# Side-chain changes in a minibinder against a Chloroflexota 8-oxo-dGTP diphosphatase

A lone arginine stood out from the largely uncharged site on this target, an 8-oxo-dGTP diphosphatase from Chloroflexota. Opposite it lay an 86-residue helical minibinder. All complexes described here were modeled, and the binding outcomes were predicted from them rather than measured.

Target sequence: MTQNSTTQIRRVVSAILMNEQGTVLLQQRDNADLKPDLPYPGYWTFFGGAVEPGEEPGDAIRRELLEELEIEAVLKFWQSYQCPARTIPGEVVTINYVYIGRLDRDLATMTLHEGQKMDYFSQSASTALELAFMQSPVLANFFEQRRILFNEADDE

Starting binder sequence: PSVLEEVADILIDLAKAESKPDANSEEARPLMQRLIELLRENEESEDEESEVIVRLVRFFFKFFPSIAKKYLSDDELDFLEDYLDR

The predicted pose of the binder on its target:
């Protein structure tokens, strides 16, 4: 995917990271008092960020995880979706490339470099969250499909 | 604001309204009606912006499939279905 220079579209990447207990890692966005014009203050999101010029989405998500959490993970592309977003001036739409991966790290062993906090959420716990950028149905679809999505030859 | 910007803002507000435990029809219904009005007014447009609008709206209803049936009449649903098949 390339960024559309004539239609105010940006490319972004996200990662859904699940541990052996079947819970997924999410981050909570900063509150409005820290960034008053930022959309979705205090909402929860997948880890991720913008794809830089000349960067492939797969490289972008690996870079973002290293920058935000200081981790590396084996990631598999799952799907993309378009989402209305007004994060910066001139932006109207994002195309979000969603990657999935396994991550079995305790919260205490990771450093959060952006946002106010992070936590692991079960499928049921996640339904009580307010997720940014239309991510609630994306996460629900992930939980419905997770066994198929992680079905690799080495896992039988 | 452009039509794309108005559509995007409506979809953001609709997504927020439908994310609450008790979806508020007093907030969502006028947003849905305004969305349909905008799409009808731009039905004949075939430029790059219109293509983006179609993809954005199609994806929104893929993830919120019940919302259209909740707020739109059968005639409005037929229109929407045809509009999204472009």
């Amino acid at each position: 995917m390339t960024q559309n220079s004539t239609t105010q579209i940006r490319r972004v990447v996200s990662a859904i990271l699940m541990n052996e207990q079947g819970t997924v890692l999410l981050q909570q966005r900063d509150n409005a008092d820290l960034k008053p014009d930022l959309p979705y203050p205090g909402y929860w999101t997948f880890f991720g960020g913008a794809v830089e010029p000349g960067e492939e989405p797969g490289d972008a998500i690996r870079r973002e995880l290293l920058e935000e959490l200081e981790i590396e993970a084996v990631l598999k592309f799952w799907q993309s979706y378009q989402c209305p977003a007004r994060t910066i001036p001139g932006e109207v739409v994002t195309i979000n490339y969603v990657y999935i991966g396994r991550l079995d790290r305790d919260l205490a062993t990771m450093t959060l470099h952006e946002g106010q906090k992070m936590d692991y959420f079960s499928q049921s716990a996640s339904t009580a969250l307010e997720l940014a950028f239309m991510q609630s149905p994306v996460l629900a679809n992930f939980f419905e499909q997770r066994r198929i999505l992680f079905n690799e030859a080495d896992d039988e | 604001p452009s039509v794309l910007e108005e559509v995007a803002d409506i979809l953001i507000d609709l997504a927020k309204a439908e994310s609450k435990p008790d979806a508020n029809s007093e907030e969502a219904r006028p947003l849905m009606q305004r969305l349909i009005e905008l799409l009808r007014e731009n039905e004949e447009s075939e430029d790059e912006e219109s293509e983006v609008i179609v993809r954005l709206v199609r994806f929104f209803f893929k993830f919120f499939p019940s919302i259209a049936k909740k707020y739109l009449s059968d005639d409005e649903l037929d229109f929407l279905e045809d509009y999204l098949d472009r």

The binder's first helix faced target Y40, P84, R86 and V92. Its third helix lay against the strand residues I9, Y81 to P84 and V93, and extended toward M134, P137 and V138. Each round was built on, and compared with, the best design so far, termed the incumbent.

## 1. L4F

L4F, early in the binder's first helix, was predicted to be deleterious. Leucine had packed against target V92, whereas the variant could not be placed with confidence. A larger, more rigid ring may have fitted poorly against that small valine. The starting design remained the incumbent.

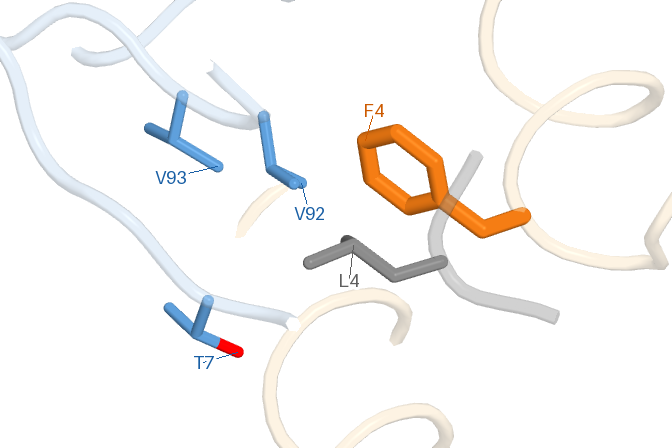
Binder change L4F near target T7, V92 and V93, with the old side chain gray, the new one orange and target residues blue. Throughout, dashed lines are the polar contacts of just the one model drawn; the text follows the consensus of the predictions, so the two can differ.

## 2. D9M

With D9M, also in the first helix, predicted affinity fell. The aspartate had formed a salt bridge with target R86, which neutral methionine could not reproduce. No reliable pose emerged, but the missing charge was a plausible cause, and D9 was retained.

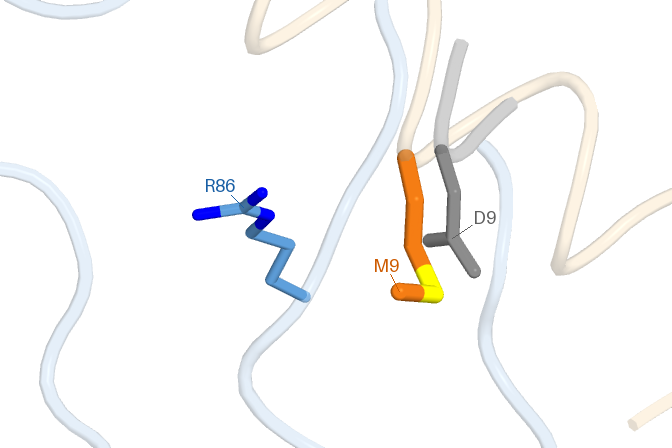
Binder change D9M beside target R86.

## 3. E5M and K16I

The first-helix pair E5M and K16I underperformed in silico and was discarded. Binder E5 had paired with target R86 and packed on V92, while K16 had rested against Y40. Both charged residues became hydrophobic, and the binding mode became uncertain. Either the lost salt bridge or the shorter reach of isoleucine could have been responsible.

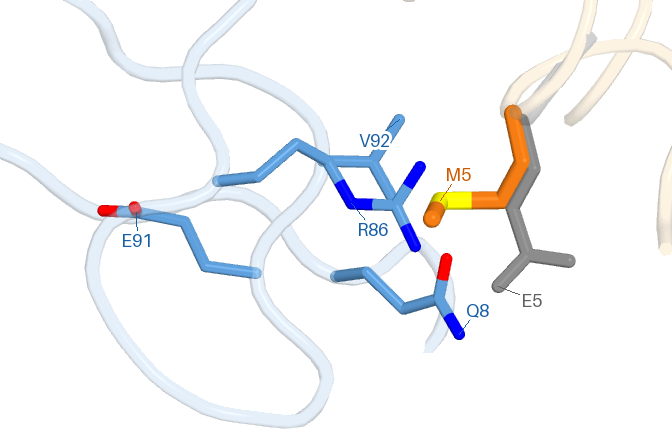
E5M overlaid on the earlier pose, near target R86, E91 and V92.

## 4. D9G

D9G was expected to reduce affinity and was not kept. Glycine removed the carboxylate that had engaged target R86, and the complex was poorly defined. Glycine also tends to destabilize helices, but the similar result with helix-friendly methionine suggested charge loss as the shared cause.

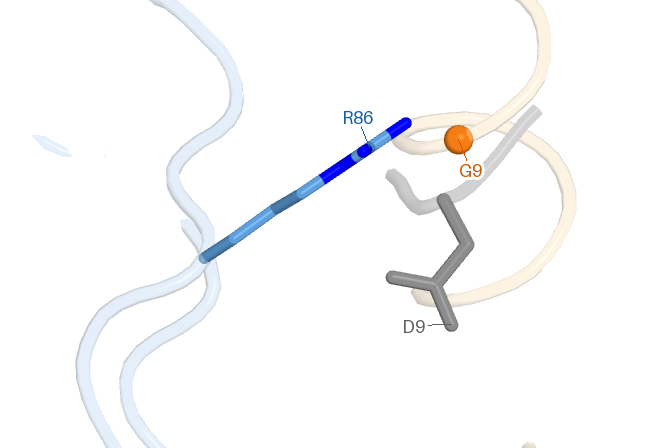
Binder change D9G opposite target R86.

## 5. F59L

F59L, in the third helix, ranked lower than the incumbent, which stayed in place. The phenylalanine had packed against target Y81. Leucine preserved hydrophobicity but substituted a branched shape for a flat ring, perhaps a poorer match for this strand. Without a dependable pose, that remained conjecture.

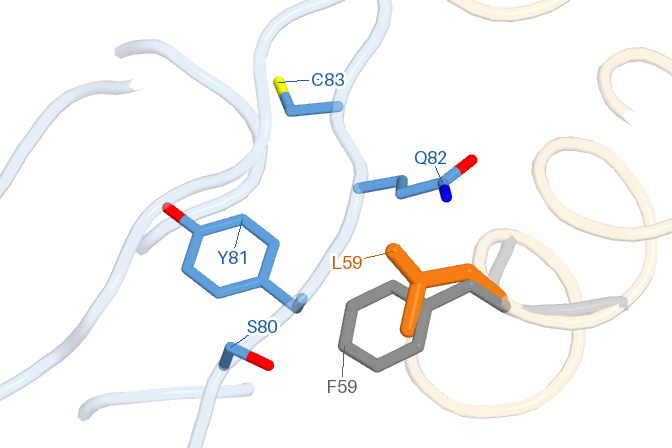
F59L superimposed on the earlier pose, alongside target Y81, Q82 and C83.

## 6. E5Y and F59L

Combining E5Y with F59L was predicted to be deleterious, and neither was adopted. The changes replaced the glutamate touching target R86 and V92 and the ring touching Y81, leaving no trustworthy pose. Because F59L had already underperformed alone, little could be concluded about tyrosine at binder position 5.

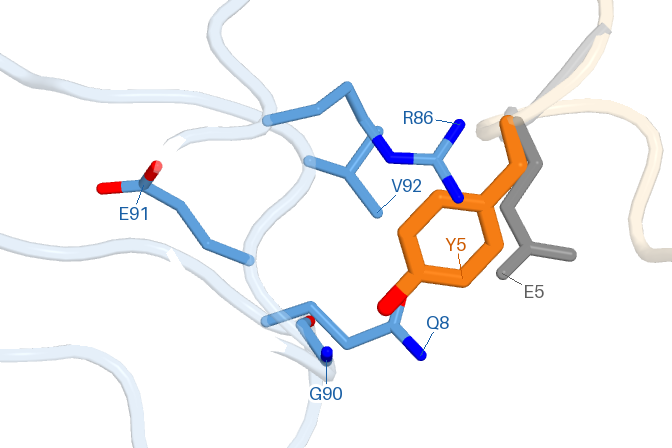
E5Y laid onto the earlier pose, near target R86, E91 and V92.

## 7. L4I and K16V

Predicted affinity fell when L4I and K16V were introduced together. Binder L4 had contacted target V92, and K16 had contacted Y40, but the variant's placement was unresolved. Both replacements were β-branched, a shape less suited to helices, and valine lacked lysine's reach. Their effects could not be separated, and both were dropped.

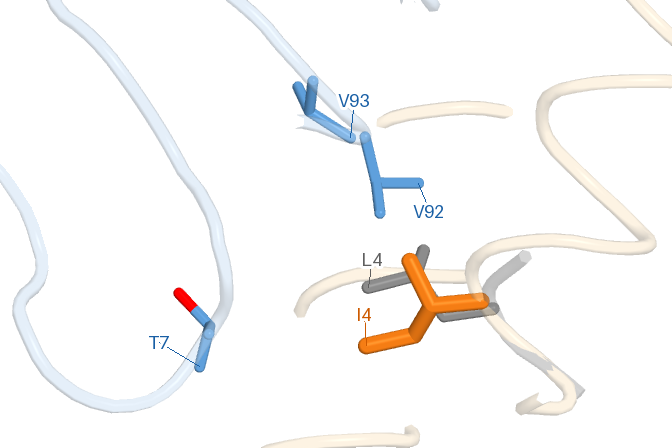
L4I mapped onto the earlier pose, near target T7, V92 and V93.

## 8. L4I and L11H

The variant carrying L4I and L11H also ranked lower in silico and was set aside. Along the first helix, L4 had packed on target V92 and L11 had only grazed P84. Histidine put a polar ring near a nonpolar surface, although no convincing pose showed its effect. L4I was common to this round and the previous one but had not been tested alone.

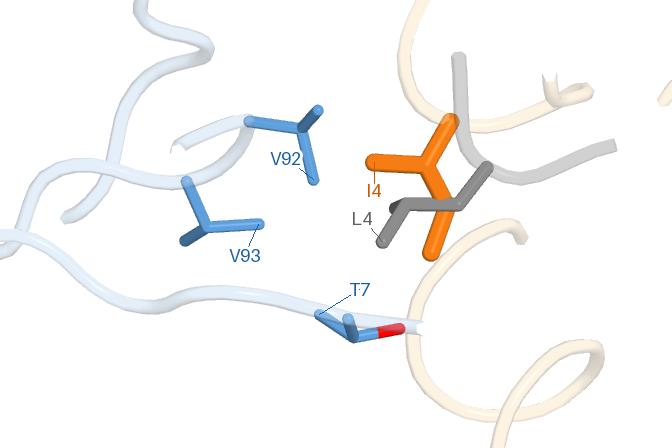
Binder change L4I beside target T7, V92 and V93.

## 9. F59K and F60L

Together, F59K and F60L were expected to reduce affinity, so the incumbent stood. These neighboring third-helix rings had packed on target Y81 and M134, respectively. The new contacts could not be assigned reliably. A charge beside nonpolar residues, reduced coverage of M134, or both might have been costly.

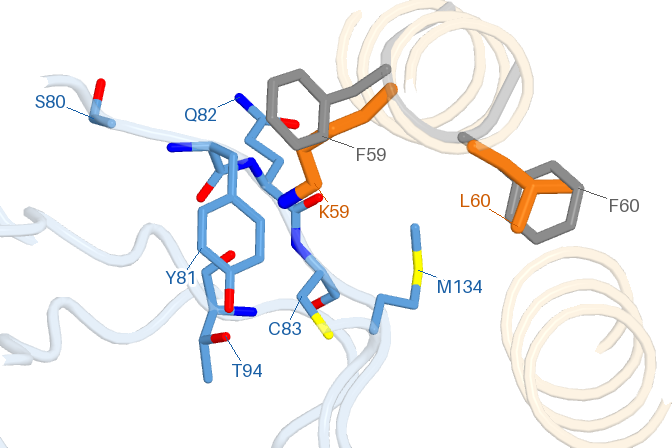
F59K and F60L overlaid on the earlier pose, near target Y81, Q82 and M134.

## 10. L11E

L11E underperformed in silico and was rejected. Leucine had made only marginal contact with target P84, and the glutamate variant had no well-defined pose. So faint a contact hardly explained the result, although an added charge might have disturbed the binder's own packing or been unwelcome near the proline.

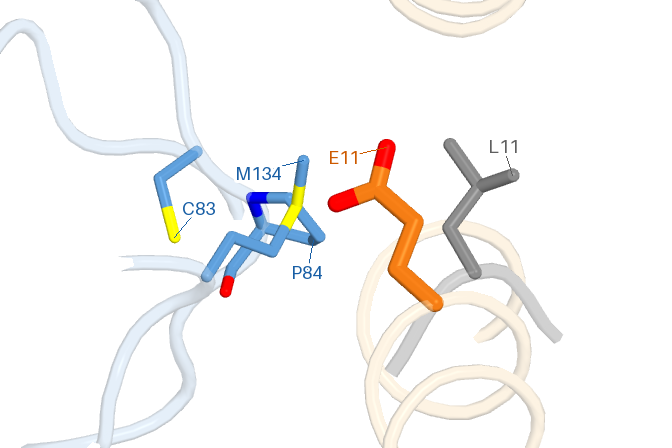
L11E placed on the earlier pose, near target C83, P84 and M134.

## 11. E18A and R55G

E18A in the first helix and R55G in the third were together predicted to be beneficial. Binder position 18 had no persistent target contact before or after, and position 55 merely brushed target Q82 as either arginine or glycine. The contacts therefore did not explain the gain, and neither change could be credited individually. Both entered the new incumbent.

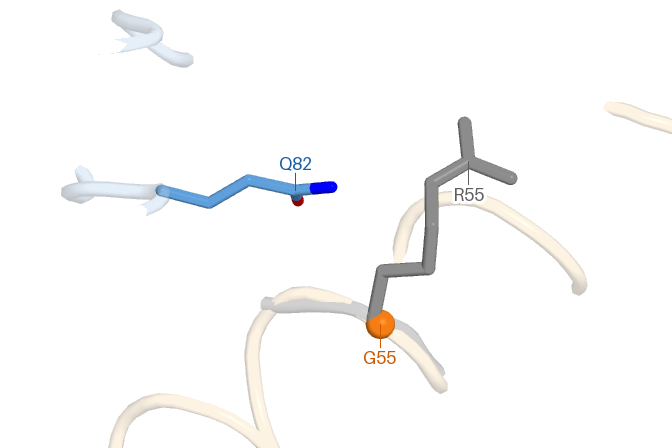
Binder change R55G next to target Q82.

## 12. I12E

Predicted affinity fell sharply with I12E. This first-helix isoleucine had packed against the ring of target P84, and the variant could not be positioned reliably. Burying a carboxylate against proline would probably have been costly, even with R86 nearby. The incumbent kept I12.

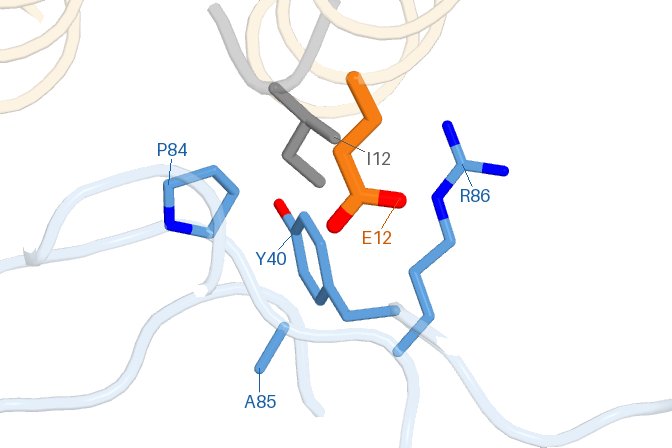
Binder change I12E among target Y40, P84, A85 and R86.

## 13. F59L

Repeated in the E18A/R55G background, F59L ranked far lower in silico and was again discarded. Here the phenylalanine had packed on both target Y81 and Q82, while leucine once more left the pose uncertain. The agreement between backgrounds suggested that hydrophobicity alone was insufficient at this position.

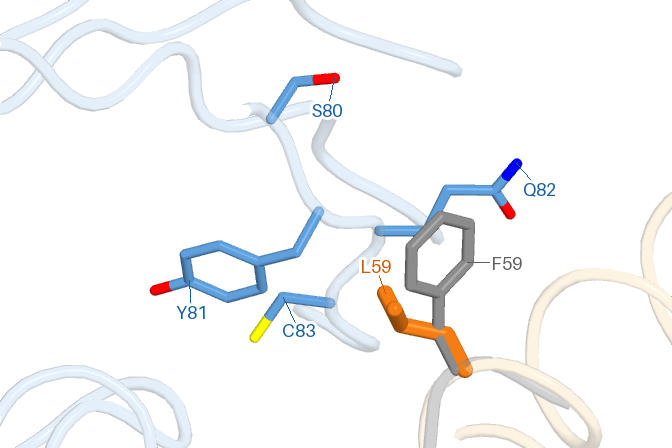
F59L superimposed on the preceding incumbent's pose, near target Y81, Q82 and C83.

## 14. F59S

F59S outperformed the incumbent in silico and replaced it. Serine gave up the packing against target Y81, but still packed on Q82 and formed a hydrogen bond to its backbone. An aromatic ring was thus dispensable. A small hydroxyl side chain may have suited the exposed strand backbone in a way that leucine could not.

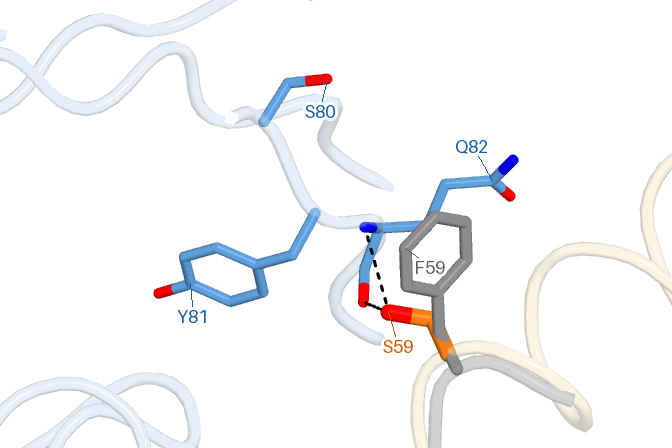
Binder change F59S beside target S80, Y81 and Q82.

## 15. S59T

S59T was expected to enhance affinity greatly and was carried forward. Threonine lost the serine's hydrogen bond to target Q82 and only lightly touched Y81, Q82 and M134. Elsewhere, binder I12 gained packing on target A85 and binder A15 on target M134, while binder F60 lost its contact with M134. The local contacts did not account for so large a gain. The added methyl group may instead have favored a shifted seating of the helices.

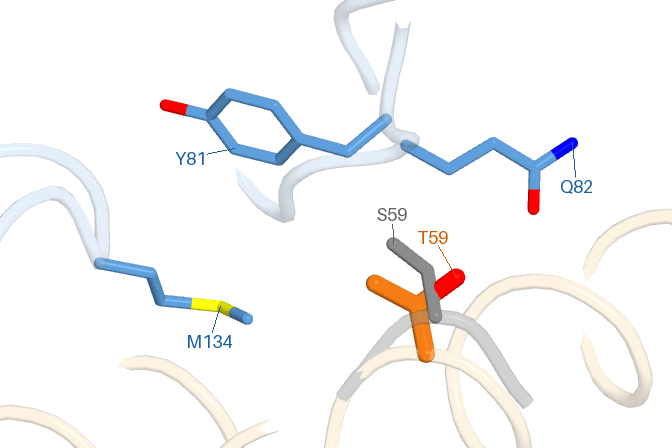
Binder change S59T near target Y81, Q82 and M134.

## The resulting design and the preferences of the site

The best design carried E18A, R55G and F59T relative to the start. It ranked far higher in predicted binding, and its interface was modeled with confidence.

Final binder sequence: PSVLEEVADILIDLAKAASKPDANSEEARPLMQRLIELLRENEESEDEESEVIVGLVRTFFKFFPSIAKKYLSDDELDFLEDYLDR

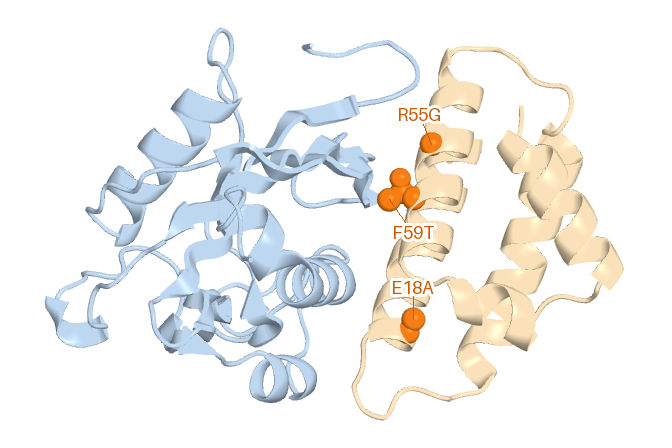
The final complex, with the target pale blue, the binder pale orange and side chains differing from the start shown as orange spheres.

Along the first helix, the predictions favored aspartate at binder position 9, paired with target R86, and leucine at position 4, against T7 and V92. They also favored aliphatic residues around target P84, supplied by binder L11 and I12. Binder E5 and K16 packed on target V92 and Y40, although E5 no longer formed its salt bridge and neither had been changed alone.

In and just beyond the third helix, the modeled interface rested on hydrophobic residues that were never varied. Binder V52 met target I9, and L56 covered Q82 to P84 and V93 while making a backbone hydrogen bond to Q82. The rings of binder F63 and F64 lay over target M134 and P137, with F63 also reaching Y81 and V138.

At binder position 59, the predictions favored a small hydroxyl-bearing side chain, threonine above serine, over the original phenylalanine. They argued against leucine there, phenylalanine at position 4, removal of the charge at position 9, and glutamate at position 11 or, especially, position 12.